# Designing a minibinder against a bacterial CinA domain protein

The target is a bacterial CinA domain protein.

Target sequence: MSAYPTIPDDVTLLEFARQTGQTLKNNGLKLVSAESCTGGWIGQIVTAISGSSAWYDCGFISYSNLSKQQLLRVQPQTLTQFGAVSEQIAREMAQGALTMSQAQVAVSVTGIAGPTGGSTEKPVGTVCFAWILENSSTTAANSKTCRFRGDREAIRRQSVATALQGILELLKNATSLSLA

Starting binder sequence: SSVEEDVAELRRIVREAGGPGDPETEAGLEQMEEAIRANSPEFLEQAELVIAYLRENGLDELADRLEALARRRQ

This is the structural model for those sequences.
Amino acid sequence: MSAYPTIPDDVTLLEFARQTGQTLKNNGLKLVSAESCTGGWIGQIVTAISGSSAWYDCGFISYSNLSKQQLLRVQPQTLTQFGAVSEQIAREMAQGALTMSQAQVAVSVTGIAGPTGGSTEKPVGTVCFAWILENSSTTAANSKTCRFRGDREAIRRQSVATALQGILELLKNATSLSLA
Amino acid sequence: SSVEEDVAELRRIVREAGGPGDPETEAGLEQMEEAIRANSPEFLEQAELVIAYLRENGLDELADRLEALARRRQ
Repeated sequence: MSAYPTIPDDVTLLEFARQTGQTLKNNGLKLVSAESCTGGWIGQIVTAISGSSAWYDCGFISYSNLSKQQLLRVQPQTLTQFGAVSEQIAREMAQGALTMSQAQVAVSVTGIAGPTGGSTEKPVGTVCFAWILENSSTTAANSKTCRFRGDREAIRRQSVATALQGILELLKNATSLSLA
Repeated sequence: SSVEEDVAELRRIVREAGGPGDPETEAGLEQMEEAIRANSPEFLEQAELVIAYLRENGLDELADRLEALARRRQ
């Protein structure tokens, strides 16, 4: 058993995107993404899947703290208290993305891909995620903090993979969904 | 000047290491640049973190350059 995650390659990321899309489509759900450190890579990989318009609504690339507030309704107080790289902010980003879109499932990612920007408390490789499922019959949510290893690209790749896998886990665990 | 030469070298090291490209990385670089200009000990603290990152990722030549820069600023 390895204590360290494998750095996903492009084929692996694409396969996670295919699985995510199939699961969403089978359940009549649409996805919205809210990205910071991944720079739009989640949106890029999911839209590379033919037919993704059936299950992907839109994506937000919220680089600045102001854009998180203005576009995703992130609270200034939460930014001040916890910083932009926090589960608290990831949860607000995901909720804001749902509110501002036509999707029922949101994923958010905010983190420190380096080489600068880290601290002792939040070193480079710290990435926070949130997932929310919200429709008329079901509400489910999860959030997570990861400490990824590797360079900037490796951290971003692991972030994209984790975001996609977390959508699948959220949907698998939802008790009211009819899984295909 | 020596200060602005050191700021330029820091920027080159960070660019060669794959950044900046997001707000947190860019803010961290700006903080380090300001610390150089202010002759603040915060530069040495931040440089230590970046040096550790560079060595962990096999970027020893860049780490050596940043270490040399940090020594000049002590």

Every structure and outcome here is computed, and none has been checked by experiment.

## The binder's first loop and the start of helix 2

Does the D22E variant bind the target more tightly than the starting design? Yes, it is predicted to. In the binder's first loop, D22 forms a salt bridge with the target's R152. E22 keeps it, rests against the target's C37 and Y63, and makes backbone-mediated hydrogen bonds with Y63 and A113. The extra reach may help in this setting, although the binder's T25 loses a hydrogen bond to the target's G114. D22E is carried forward.

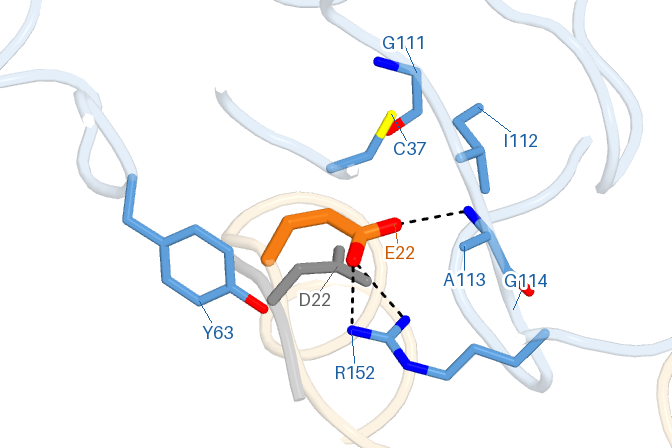
D22E near the target's C37, Y63, A113 and R152, with the old side chain gray, the new one orange and target residues blue. Only one of the repeated predictions is pictured each time, with dashes for its possible hydrogen bonds; the description keeps to bonds found in a majority of the models.

What would you expect from E24Y? Expect much weaker binding, according to the prediction. E24, in helix 2, lies against the target's V85, whereas the tyrosine candidate has no reliable placement on the target. The ring may be too bulky here, and the change is dropped.

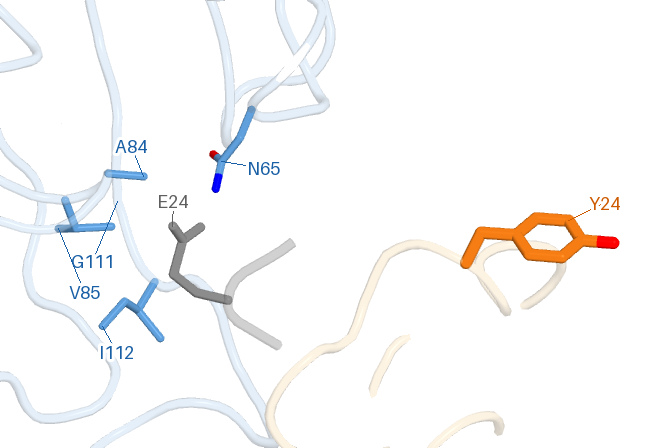
E24Y, laid onto the earlier design's pose, near the target's A84, V85 and I112.

Might G18P make this a weaker binder? Yes, a far weaker one in the model. The backbone of loop residue G18 hydrogen-bonds to the target's R152, and with proline no dependable complex emerges. Proline probably forbids a backbone shape that glycine allows, so G18 stays.

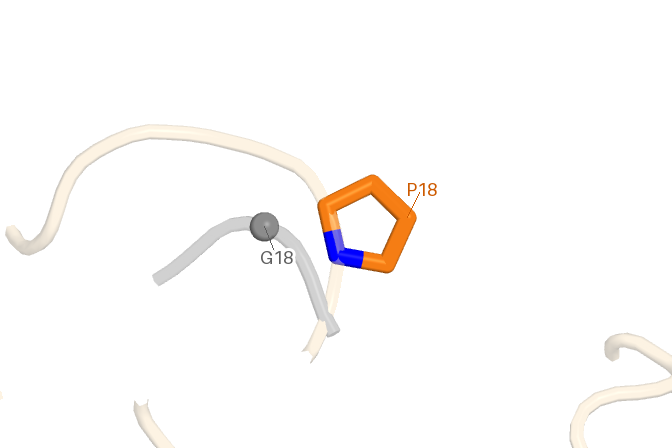
G18P, with no target residue close enough to be drawn.

## The edges of the interface

Does E56K leave binding unchanged? No, predicted binding goes down. Neither side chain at this helix 3 position holds a steady target contact, so contacts do not explain the loss. E56 pairs with the target's R149 in the starting design, which suggests that a positive charge is unwelcome nearby. E56 stays.

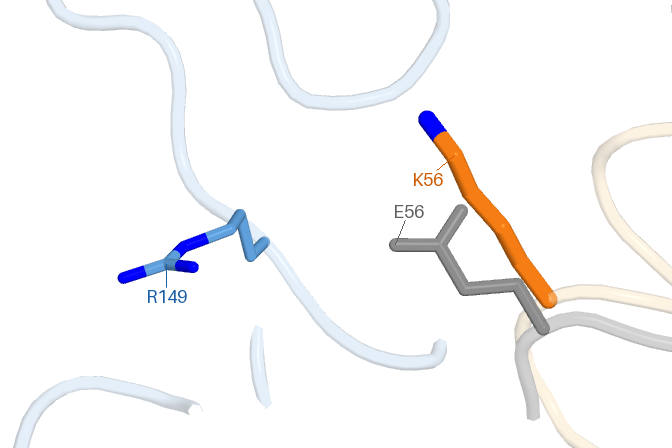
E56K beside the target's R149.

If the best design so far acquires A27E, which way does binding move? Upward, the model says. Neither residue at this helix 2 position steadily touches the target. Elsewhere, the binder's N57 gains a hydrogen bond to the target's G150 backbone, while the binder's P23 loses contact with the target's S64. Any benefit seems indirect, and A27E is kept.

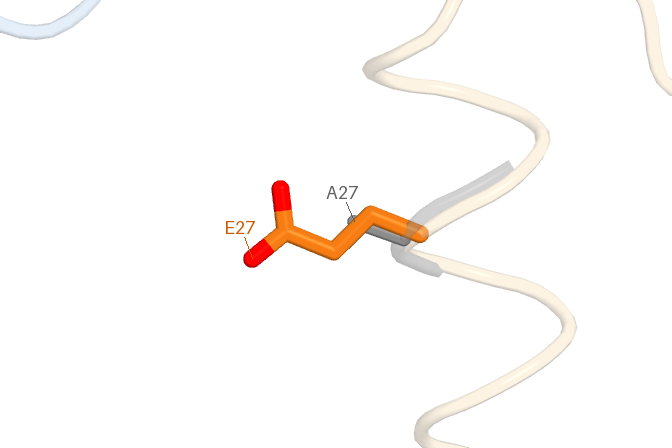
A27E, with no target residue near enough to be drawn.

## Around the target's P115, D151 and R152

Does a candidate with both E22D and N57D bind more tightly? No, its predicted binding is far weaker, and no trustworthy complex forms. The pair alters both the loop's link to the target's R152 and the helix 3 asparagine that hydrogen-bonds to the target's G150 and D151 backbone. This candidate alone cannot divide the blame, and neither change is kept.

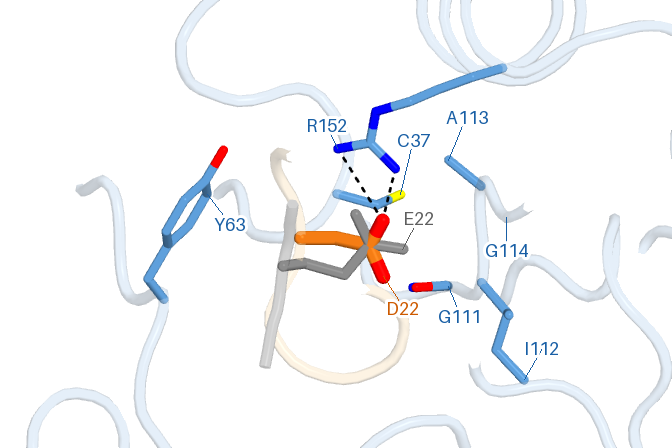
E22D among the target's C37, Y63, A113 and R152.

What should we expect from A17N? Expect a large drop in computed binding. A17, in helix 1, sits against the target's P115. N17 keeps that contact, reaches the target's D151 and forms a backbone hydrogen bond with R152. The binder's T25 and Y53 gain hydrogen bonds too, but Y53 loses its hold on the target's D151 and R152 backbone. The larger side chain may displace Y53, so added contacts need not mean improvement. A17 stays.

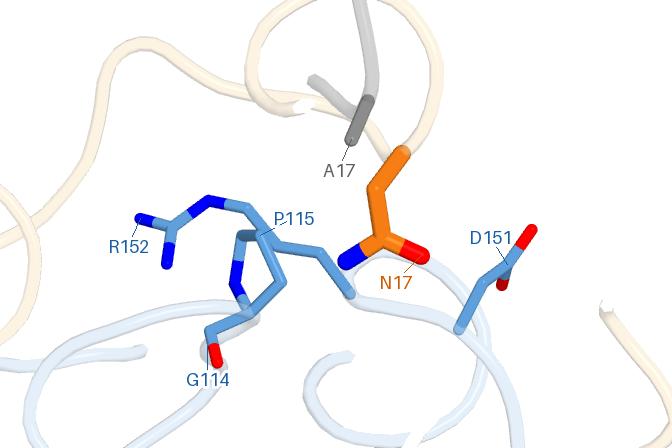
A17N beside the target's P115, D151 and R152.

Could you tell whether Y53A weakens the binder? Yes, it is predicted to weaken it greatly. Y53, in helix 3, nestles against the target's P115, V124 and D151 and hydrogen-bonds to the R152 backbone. Alanine has neither ring nor hydroxyl, which probably explains why the candidate cannot be placed with confidence. Y53 stays.

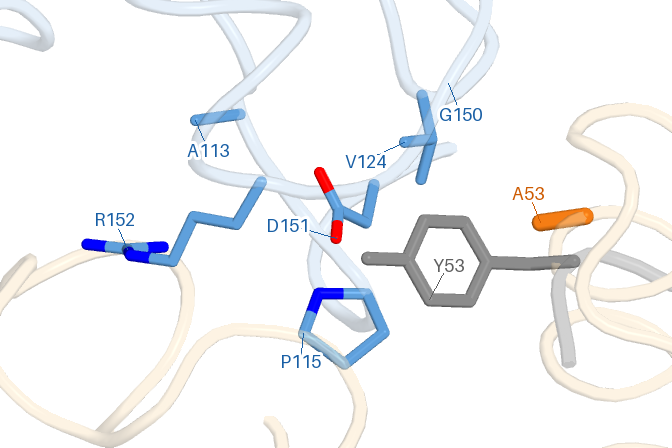
Y53A near the target's P115, V124, D151 and R152.

## Helix 2, the first loop and the end of helix 3

Do E24Y and M32V together leave binding unchanged? No, modelled binding falls steeply, and the complex becomes uncertain. In helix 2, E24 meets the target's V85, while M32 only grazes the target's T116. E24Y does similar harm alone, so this says little about M32V except that it offers no rescue. Both are dropped.

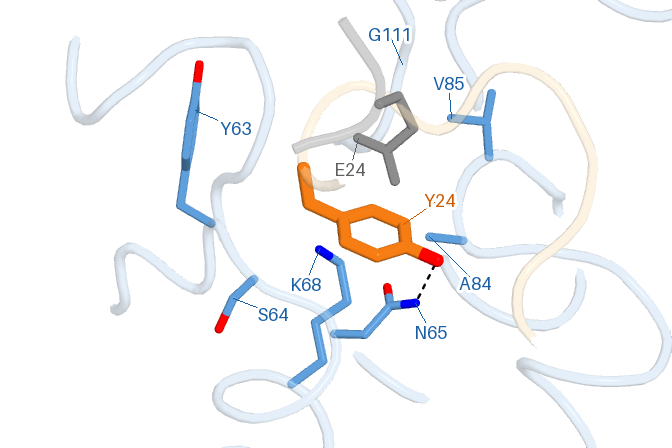
E24Y near the target's N65, A84 and V85.

Suppose the binder acquires G21P and E22P: where does binding go? Sharply downward in the prediction, with no reliable placement. G21 only brushes the target's Y63 and R152, but E22 engages both. Consecutive prolines remove a charge and stiffen the loop, and either effect could matter. Both are dropped.

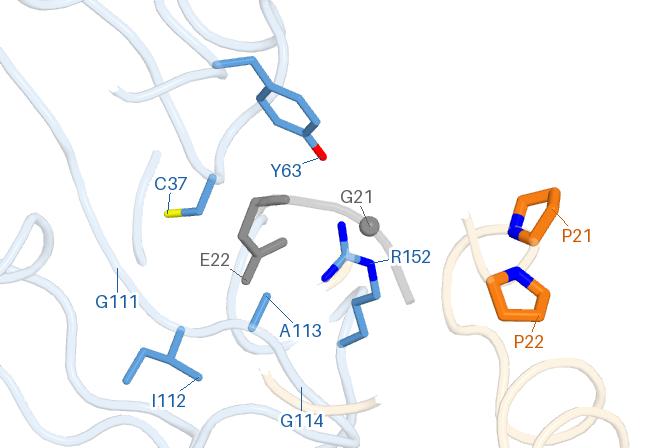
G21P and E22P, laid onto the earlier design's pose, near the target's C37, Y63 and R152.

Does N57D alone give a tighter binder? No, predicted binding is far weaker, with no dependable complex. The amide of N57 can donate hydrogen bonds to the target's backbone at G150 and D151. Aspartate cannot, and it brings a negative charge close to D151. This change could account for the earlier loss when it is paired with E22D. N57 stays.

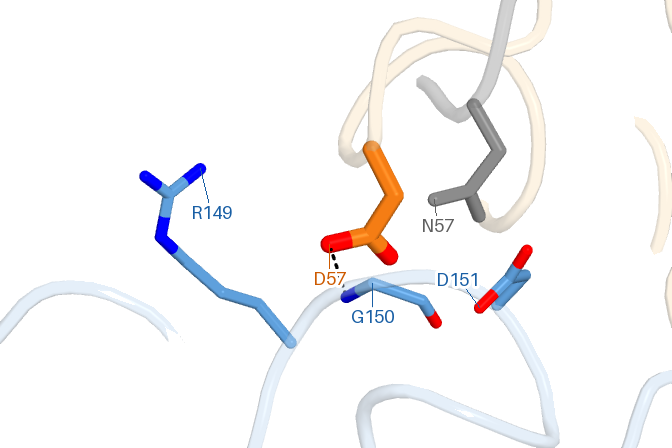
N57D beside the target's R149, G150 and D151.

What would you expect from E22D alone? Expect roughly unchanged binding, the model suggests. D22 gives up the target's Y63 but keeps the C37 contact, the hydrogen bond to the A113 backbone and the R152 salt bridge. With A27E present, either acid seems to serve, so glutamate's earlier advantage may depend on context. E22 is retained.

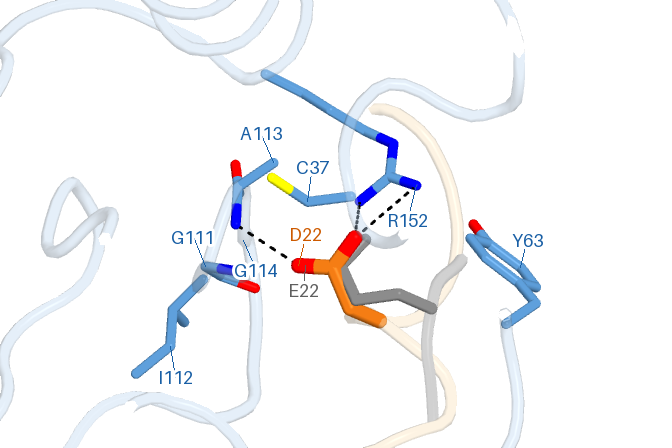
E22D near the target's C37, Y63, A113 and R152.

Might E22P with T25D make a weaker binder? Yes, a weaker one by prediction. P22 still touches the target's C37 and Y63 but loses the hydrogen bonds and salt bridge. In helix 2, D25 takes over the bridge to the target's R152 and keeps a backbone hydrogen bond to T116, but loses threonine's snug fit against G114 and T116. Moving the charge apparently does not make up for these losses, though neither change is isolated. Both are dropped.

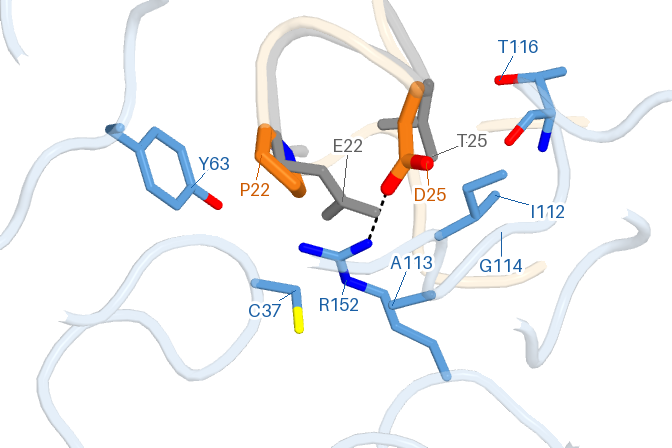
E22P and T25D near the target's Y63, G114, T116 and R152.

## Helix 3 and the neighbouring contacts

Does Y53R leave binding unchanged? No, computed binding drops a long way, and the candidate finds no convincing position. Arginine is long and can donate hydrogen bonds, but it lacks the ring that lies against the target's P115 and V124. Together with Y53A, this suggests that size alone is not enough. Y53 stays.

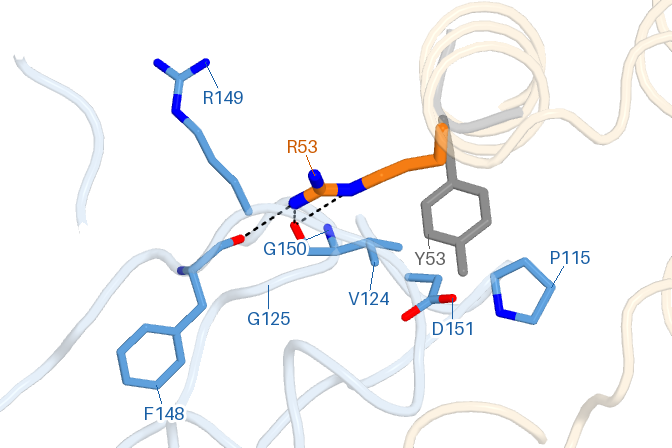
Y53R near the target's P115, V124 and D151.

If the binder takes on E22L and L49R, which way does binding move? Far downward, according to the model, which yields no reliable complex. Leucine cannot keep the salt bridge from E22 to the target's R152, and arginine puts a charge where L49, in helix 3, meets the target's S119. Either could be responsible, and neither is kept.

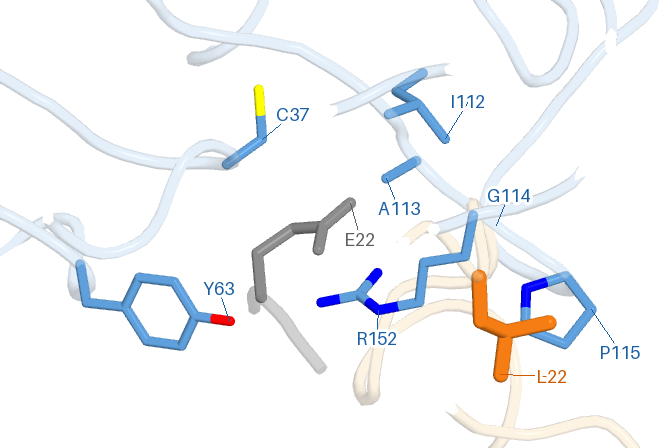
E22L, laid onto the earlier design's pose, near the target's C37, Y63 and R152.

Does the L49F variant bind more tightly than the best design so far? Yes, it is predicted to. L49 rests on the target's S119, whereas F49 only skims T120, and the binder's E56 regains its salt bridge with the target's R149. A broad ring may suit this target loop, but so slight a contact hardly explains the gain. L49F is carried forward.

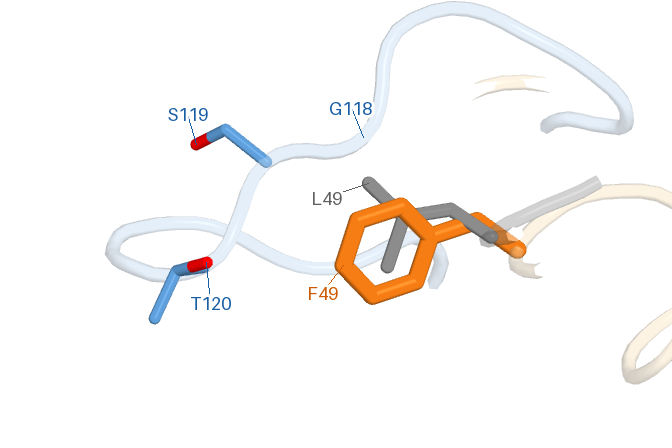
L49F beside the target's G118, S119 and T120.

What would you expect from E24D? Expect much weaker binding in the model. E24 lies against the target's V85 and I112, while the shorter D24 holds no steady contact. The binder's V50 gains contact with the target's P115, but E22 loses its hold on the target's Y63 and its hydrogen bond to A113. Since the charge is the same and tyrosine also fares badly, length and shape probably matter here. E24 stays.

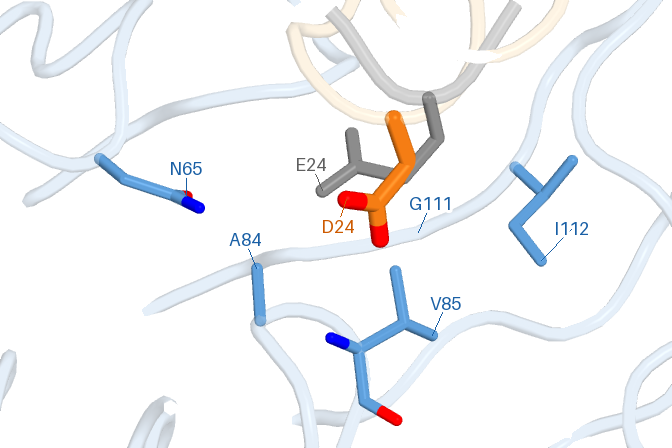
E24D near the target's A84, V85 and I112.

Might A52E with L59Q weaken the binder? No, predicted binding is in fact stronger. Position 52 is in helix 3 and position 59 in the following loop, and neither steadily touches the target before or after. The salt bridge between the binder's E56 and the target's R149 disappears, so contacts do not explain the gain, and neither change can take sole credit. Both are kept.

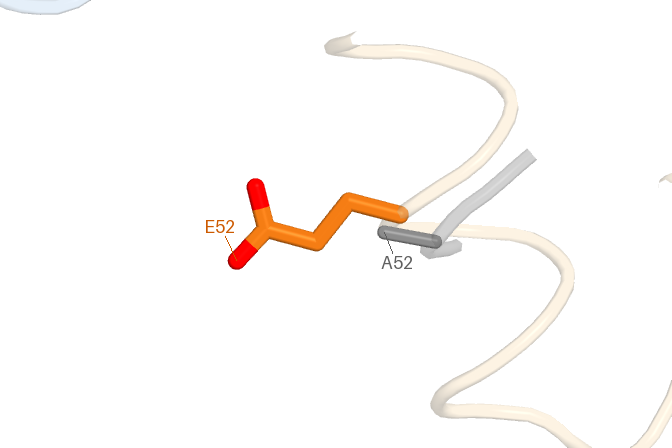
A52E, with no target residue within drawing range.

## The whole interface

The best design overall carries D22E, A27E, L49F, A52E and L59Q. It is predicted to bind far better than the starting design, with a confidently modelled interface in which F49 lies against the target's S119 and T120.

Final binder sequence: SSVEEDVAELRRIVREAGGPGEPETEEGLEQMEEAIRANSPEFLEQAEFVIEYLRENGQDELADRLEALARRRQ

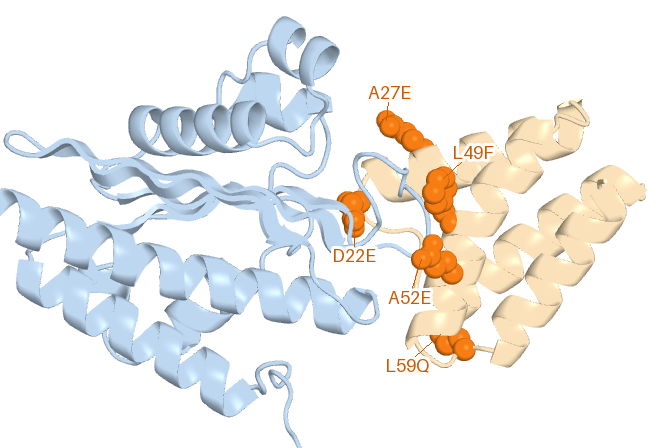
The final complex, with the target pale blue, the binder pale orange and side chains that differ from the start as orange spheres.

The predictions favor an acid at binder position 22 facing the target's R152, and a full-length glutamate at 24 along the target's V85 and I112. They favor tyrosine at 53 against the target's P115 and V124, and asparagine at 57 for the target's G150 and D151 backbone. Around these, the preferred design has a small alanine at 17, a flexible glycine at 18, threonine at 25 and phenylalanine at 49. Polar changes away from the target can also help, for reasons the contacts leave open.

The predictions argue against stiffening the first loop with proline, shortening or enlarging E24, replacing the ring of Y53, crowding position 17, and placing a positive charge at 56 or a negative one at 57.